The target is a bacterial DUF2442 domain-containing protein.

Target sequence: MNYELVDAKYVKDFVVWVQFDDGVQGEIDLKPELYGPVFEPLLDPSQFRKFSIHPEFHTLVWESGADIAPEFLHEKAQSCGGIEENRRF

Starting binder sequence: SPSRLRAFLIGLPRLANYMVLDPEEGIEELGGILKKAFKGKDLEISEKDFEEIMNETEEVKKEIKKIKDFKEKMLELKRFLHKIRKKLNELQ

Predicted complex (target, then binder):
């Protein structure tokens, strides 16, 4: 697996658009991921919007230290077009 | 659906977000998770590469114990976890 997260932009609600250097891009609803002590504070929309891309690890990261792996985002971005071979499960 | 390695790489950072609540215990738990994944064949890497990863884990464990500030402990655990994630990605 040879790709890096290169851009991320807030869209609406808890949706972030992401782009990878392999050309994959898509909008991802992250609300299902906002559980547990580290992520629940991000249910405040003003805090959720304050993400960045970690300069060394290229994770989607918030100042609290909460982060989301590029592998997760890449998989979700590929399936957002509705053509992924793994249908709903 | 993702491969077993991909599923592991997706799940590991989420688990680490809970581990940072107690970084000294978290680094121990990370070591245990890596051992289980290697023995269970979730990590298709050489024994030599696995031993190097476990050695690094023990060194980081020692470093985390020396760190006094909780936020710095947390960041060191996260830093190491993401180094391992990237290394496992490269070894495939």
């Amino acid at each position: 697996m040879n790709y890096e997260l290169v851009d991320a932009k807030y869209v609406k609600d808890f949706v972030v658009w992401v782009q990878f250097d392999d050309g994959v891009q898509g909008e991802i609803d992250l609300k299902p991921e906002l559980y547990g002590p580290v992520f629940e504070p991000l249910l405040d929309p003003s805090q959720f919007r304050k993400f960045s891309i970690h300069p060394e690890f290229h994770t989607l990261v918030w100042e609290s230290g909460a982060d989301i792996a590029p592998e997760f985002l890449h998989e979700k971005a590929q399936s957002c077009g509705g053509i992924e071979e793994n249908r709903r499960f | 659906s993702p491969s077993r390695l991909r599923a592991f790489l997706i799940g590991l950072p989420r688990l680490a977000n809970y581990m940072v609540l107690d970084p000294e215990e978290g680094i121990e738990e990370l070591g245990g998770i890596l051992k289980k994944a290697f023995k269970g064949k979730d990590l298709e890497i050489s024994e030599k590469d696995f031993e190097e990863i476990m050695n690094e884990t023990e060194e980081v464990k020692k470093e985390i114990k020396k760190i006094k500030d909780f936020k710095e402990k947390m960041l060191e655990l996260k830093r190491f976890l993401h180094k391992i994630r990237k290394k496992l990605n490269e070894l495939q």

All structures and binding effects described here are computed predictions, not measurements.

The first candidate is K86R+N89K, in the binder's helix 4. K86 forms a salt bridge with target E4 and lies against F57, while N89 touches target M1 and hydrogen-bonds to E71. The model says the pair leaves the interface about as strong as before. R86 repeats the lysine's contacts, and K89 trades the asparagine's for a salt bridge with E71, apparently an even exchange. The starting sequence remains the working design.

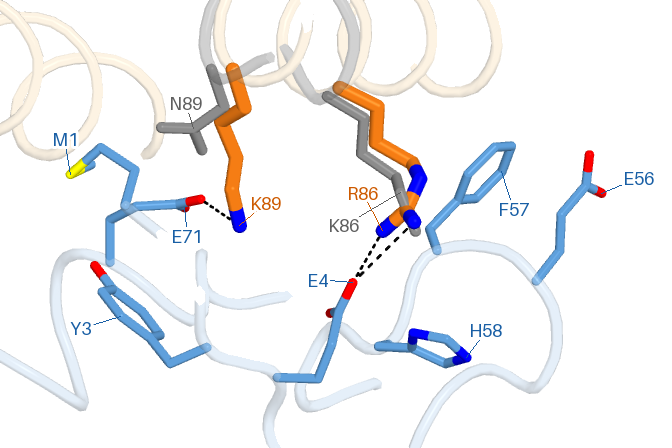
K86R+N89K near target E4, F57 and E71, with old side chains gray, new ones orange and target residues blue. Throughout, dashed lines are the polar contacts of just the one model drawn; the discussion ignores those that don't recur across predictions.

Next comes S1K+K83V+R85L. Binder S1 has no steady contact and K83 only grazes target F57, but R85 bonds to the F57 backbone, rests against P70 and pairs with E71. Swapping in these mutations is predicted to give a weaker binder, with no reliable placement on the target. Losing R85 is the likeliest cause, since leucine supplies neither its charge nor its hydrogen bonds.

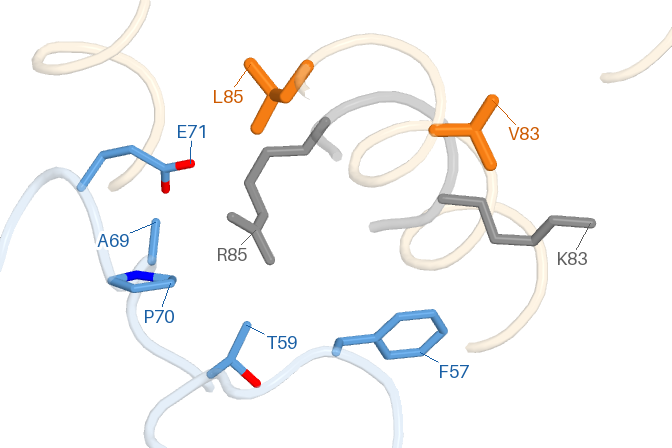
R85L and K83V near target F57, P70 and E71.

V20K+N89S alters a binder loop valine that brushes target V38, along with the asparagine that bonds to E71. It appears detrimental to predicted binding, and the model cannot settle on a complex. Serine may be too short to reach E71, or lysine may suit the nonpolar V38 poorly.

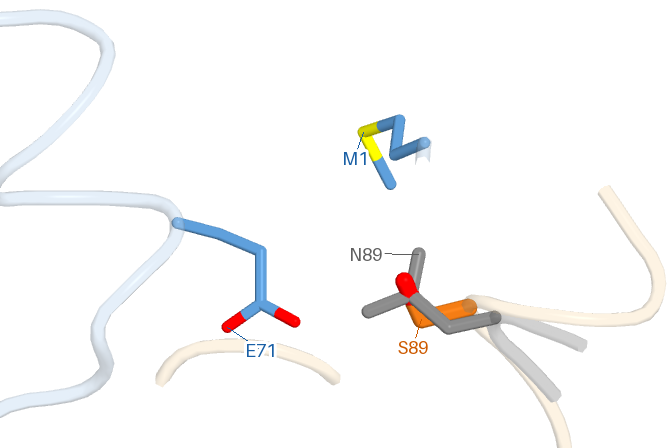
N89S, laid onto the earlier design's pose, near target M1 and E71.

R14E+N17E makes helix 1 more acidic. Binder R14 pairs with target E33, and N17 touches V38 and F39 and bonds to the D67 backbone. The model says the interface is about as strong, although the binder sits differently. E14 has no steady partner and E17 scarcely reaches V38, so the new pose may be what accommodates them. Neither is kept.

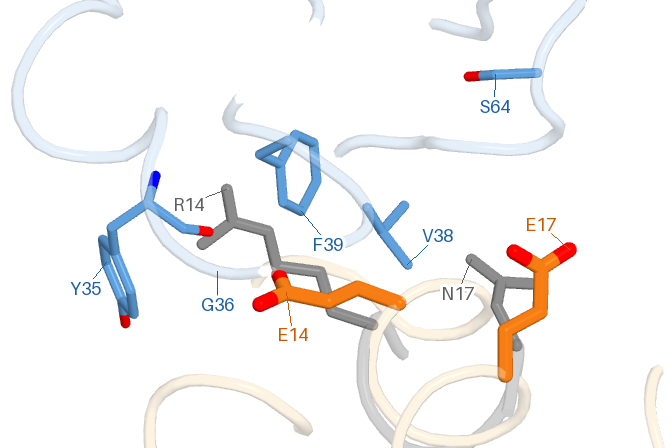
R14E+N17E near target Y35, V38 and F39, with the old binder laid onto the new pose.

In P13K+R79A+H82K, binder P13 starts against target A69 and R79 against F57, while H82 contacts F57 and T59 and hydrogen-bonds to D67. Swapping in all three is expected to weaken binding, and no dependable pose emerges. Removing two of the side chains around F57 is a plausible reason.

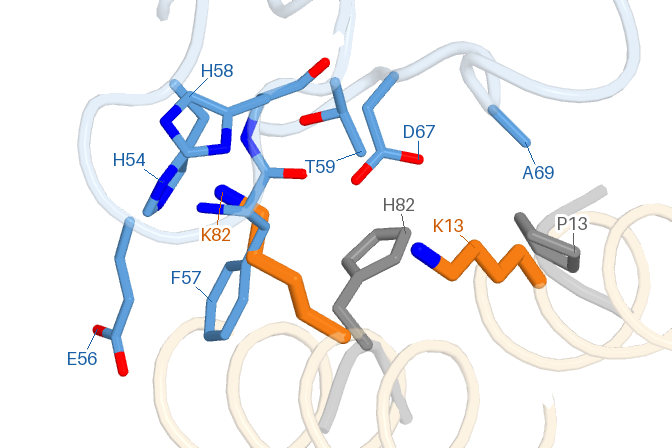
H82K and P13K, laid onto the earlier design's pose, near target F57, D67 and A69.

I10L+R14Q+K86E changes the binder isoleucine lying on target E71 and F72, and the residues that pair with target E33 and E4. It appears detrimental to predicted binding, leaving the binder's position uncertain. Both salt bridges lose their positive partner, and E86 may repel target E4.

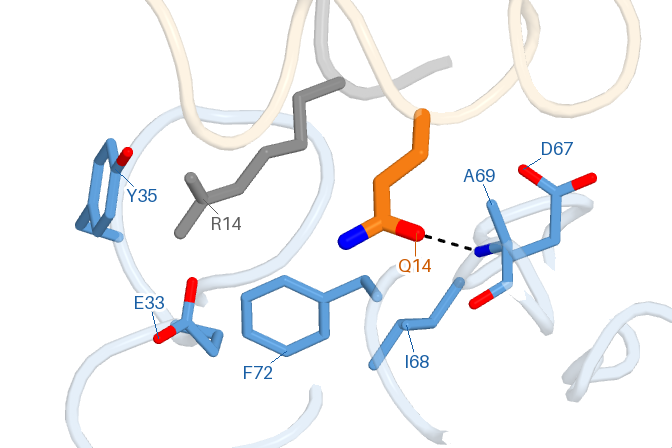
R14Q near target E33 and Y35.

K83E+R85K revisits the binder lysine at the edge of target F57 and the arginine paired with E71. The model says it weakens the interface and finds no convincing arrangement. Lysine keeps the charge at 85 but lacks arginine's broad hydrogen-bonding group, which may matter here. The acid at 83 could also be responsible.

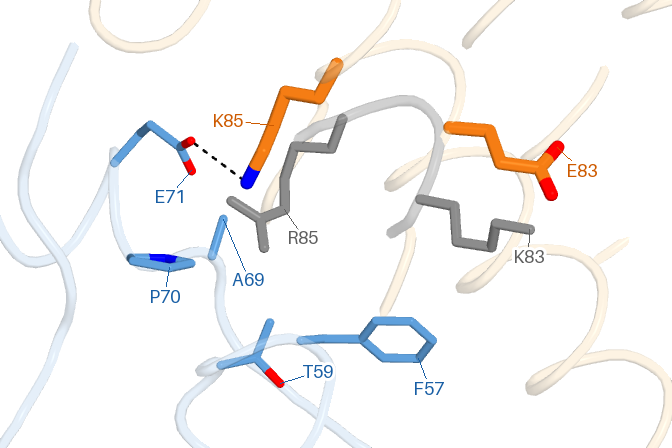
R85K and K83E near target F57, P70 and E71.

R79H+N89R replaces the binder's R79, on target F57, and N89, beside M1 and E71. Swapping in this pair is predicted to give a stronger binder, and it becomes the working design. H79 still lies on F57. R89 forms salt bridges with target E4 and E71 and bonds to the backbones of M1 and Y3. Arginine probably ties these sites together more fully than lysine did.

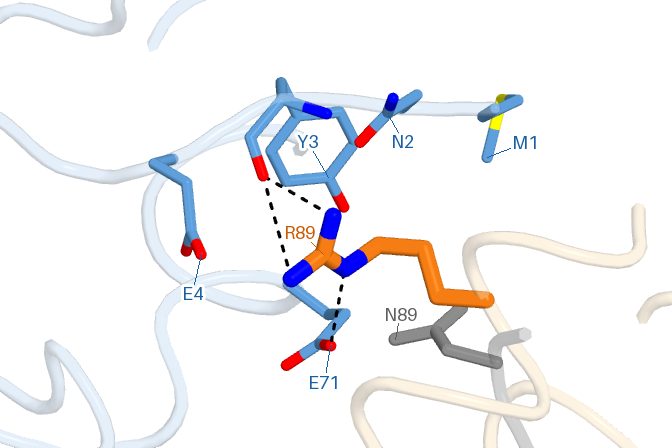
N89R near target M1, Y3, E4 and E71.

K78W+R85F+R89L puts hydrophobic residues at three basic positions in helix 4. Binder K78 pairs with target D67 and bonds to the G65 backbone, while R85 and R89 both pair with E71. The combination appears severely detrimental to predicted binding, with no trustworthy pose. This acidic surface probably needs polar partners.

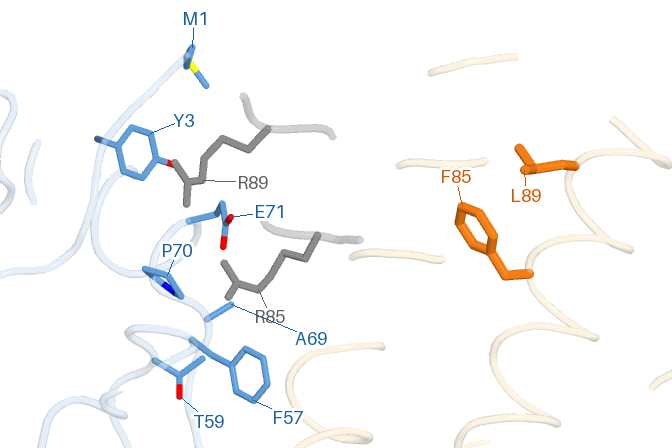
R89L and R85F, laid onto the earlier design's pose, near target Y3, F57 and E71.

In P2L+P13L+Y18S, binder P2 has no steady contact and P13 now just skims target D67. Y18 covers the target's G36 to F39 and bonds to the Y35 backbone. The model says the mutations strengthen the interface, and all are carried forward. Neither leucine makes steady contact and S18 hardly reaches V38, although binder R14 regains its salt bridge with target E33. The contacts do not readily explain the gain.

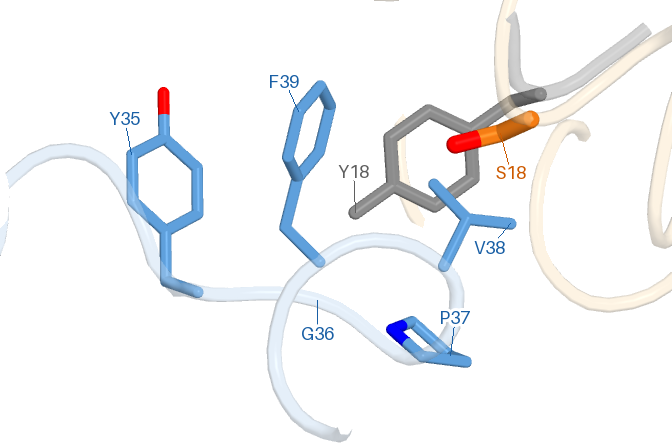
Y18S near target Y35, P37, V38 and F39.

R6E+H79R reverses a charge in helix 1, where binder R6 touches target E71 and pairs with E75, and restores the arginine beside F57. Swapping in both is predicted to give a much stronger binder, the new working design. The pose shifts, and E6 hydrogen-bonds to target Y3 and lies against M1 and E71, while R79 stays on F57. Binder L2, L5 and L9 settle against target E75, M1 and E71, respectively. Closer seating of this end of the binder may outweigh the lost salt bridge.

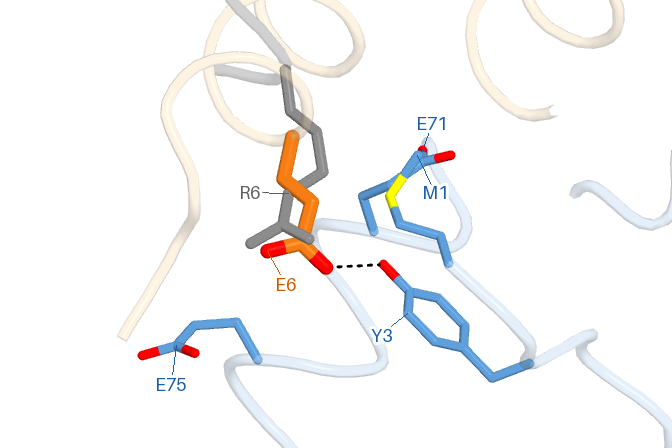
R6E near target M1, Y3, E71 and E75.

E6Q+L13F neutralizes that glutamate and enlarges binder L13, which now rests on target D67, I68 and A69. It appears strongly detrimental to predicted binding. Q6 keeps the Y3 bond but leaves E71, F13 touches only A69, and binder R14 loses its bonds to the target backbone at E33 and Y35. The rigid ring may fit poorly, though the lost charge could matter too.

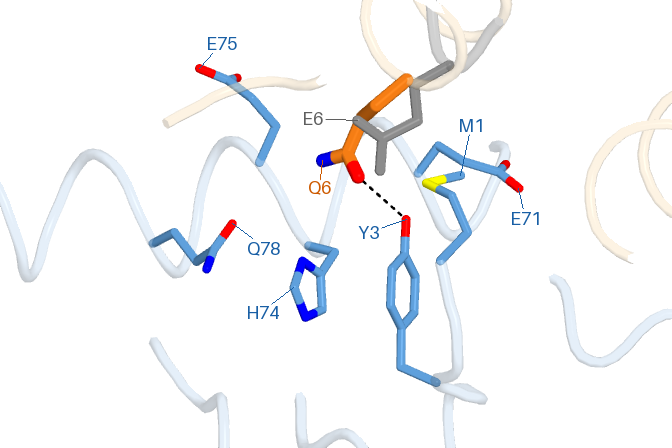
E6Q near target M1, Y3 and E71.

L13R+R89Y changes the same leucine and binder R89, which touches target M1, bonds to the Y3 backbone and pairs with E71. The model says it strengthens the interface, and both mutations are kept. R13 stays against target D67 and A69 and adds a salt bridge with D67, while Y89 packs and hydrogen-bonds with N2 and E71. Each seems to combine surface coverage with a well-placed polar tip.

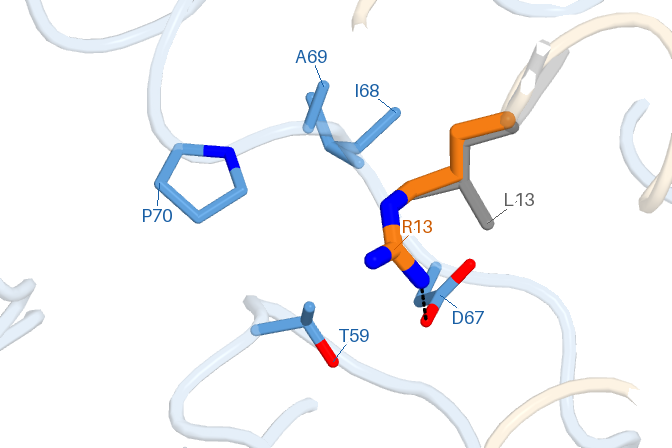
L13R near target D67, I68 and A69.

I33E alters a residue in the binder's helix 2 that has no steady target contact. Swapping it in is predicted to give a stronger binder, so it joins the working design. The glutamate makes no steady contact either, though binder I10 gains one with target A69. The effect is presumably indirect, and the contacts do not explain it.

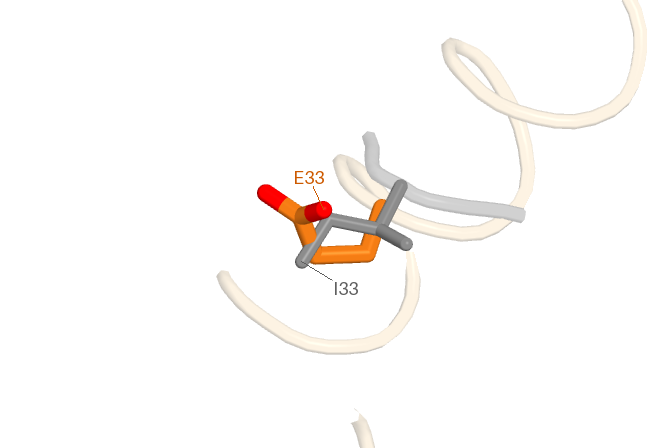
I33E in the binder, with no target residue close enough to be drawn.

In S1N+N17W, binder S1 now bonds through its backbone to target E75, and N17 touches F39 and bonds to both the backbone and side chain of D67. The pair appears highly detrimental to predicted binding. Binder N1 loses E75, and W17 adds contact with V38 but keeps only the backbone bond to D67. Extra bulk seems not to repay the lost hydrogen bonds.

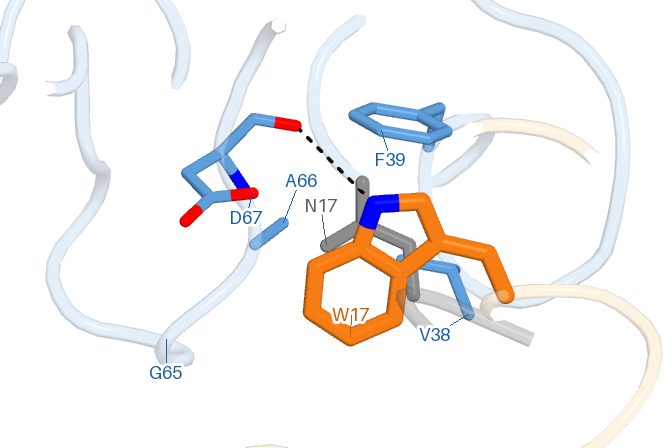
N17W near target V38, F39 and D67.

S1Q+N17E changes the same binder partners of target E75 and D67. The model says it greatly weakens the interface. Q1 loses E75, and E17 keeps the backbone bond but brings its negative charge close to D67. Repulsion is a likely contributor, which the earlier E17 candidate may have escaped through its different pose. Both this candidate and the preceding one also change S1, so position 17 is not isolated.

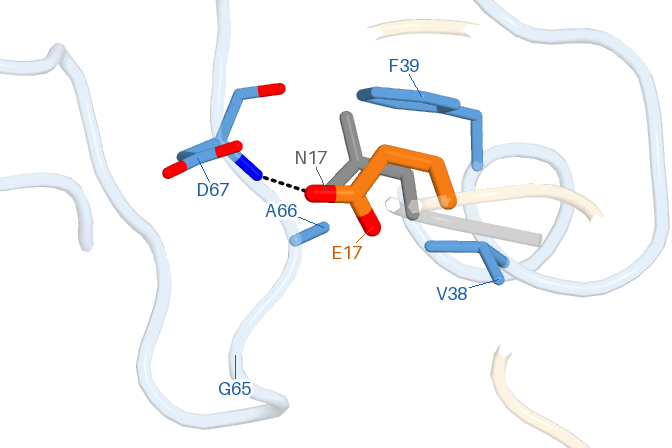
N17E near target V38, F39, A66 and D67.

R13H+R14K+K78Q replaces binder R13 and K78, both paired with target D67, and R14, which lies on Y35 and F39 and hydrogen-bonds to E33 and Y35. Swapping in the three is predicted to give a much weaker binder. In a shifted pose, H13 hydrogen-bonds to D67, K14 has only a salt bridge with target E33, and Q78 barely meets the target. Losing both charges at D67 and the R14 network probably accounts for the drop.

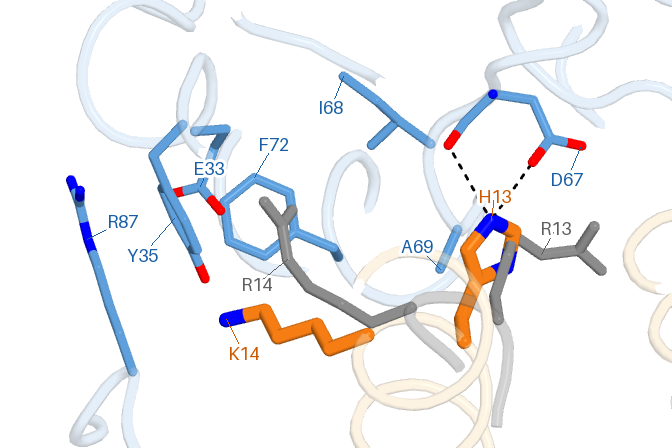
R13H and R14K near target E33, Y35, D67 and A69.

The best design is therefore the one completed by I33E. It differs from the start by P2L+R6E+P13R+Y18S+I33E+N89Y and is predicted to bind far better, with a confidently modelled interface.

Final binder sequence: SLSRLEAFLIGLRRLANSMVLDPEEGIEELGGELKKAFKGKDLEISEKDFEEIMNETEEVKKEIKKIKDFKEKMLELKRFLHKIRKKLYELQ

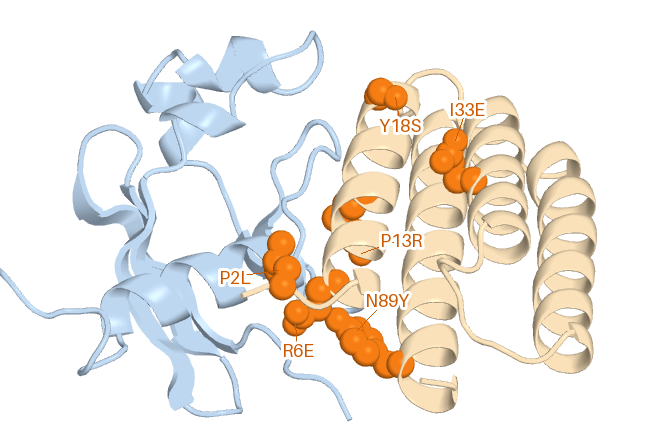
The whole final complex, with the target pale blue, the binder pale orange and side chains that differ from the start as orange spheres.

The predictions favor a binder whose helices 1 and 4 meet the target's acids with polar side chains and cover the nonpolar surface between them. Target D67 is best served by binder R13 and K78, with a neutral, hydrogen-bonding N17. Target E71 and its surroundings favor arginine at binder position 85, a long hydrogen-bonding tyrosine or arginine at 89, and hydrophobic packing from L9 and I10. Binder R14 holds the target's loop around Y35, and L75, K78, R79 and H82 gather around target F57. Positive charge is not preferred everywhere, since the best design has glutamate at binder position 6, bonded to target Y3.

The predictions argue against replacing binder R85, making the basic face of helix 4 hydrophobic, or placing an acid next to target D67. They also disfavor phenylalanine at binder position 13 and tryptophan at 17. Each of these cautions comes from mutations made in combination, so it is firmer for the group than for any single residue.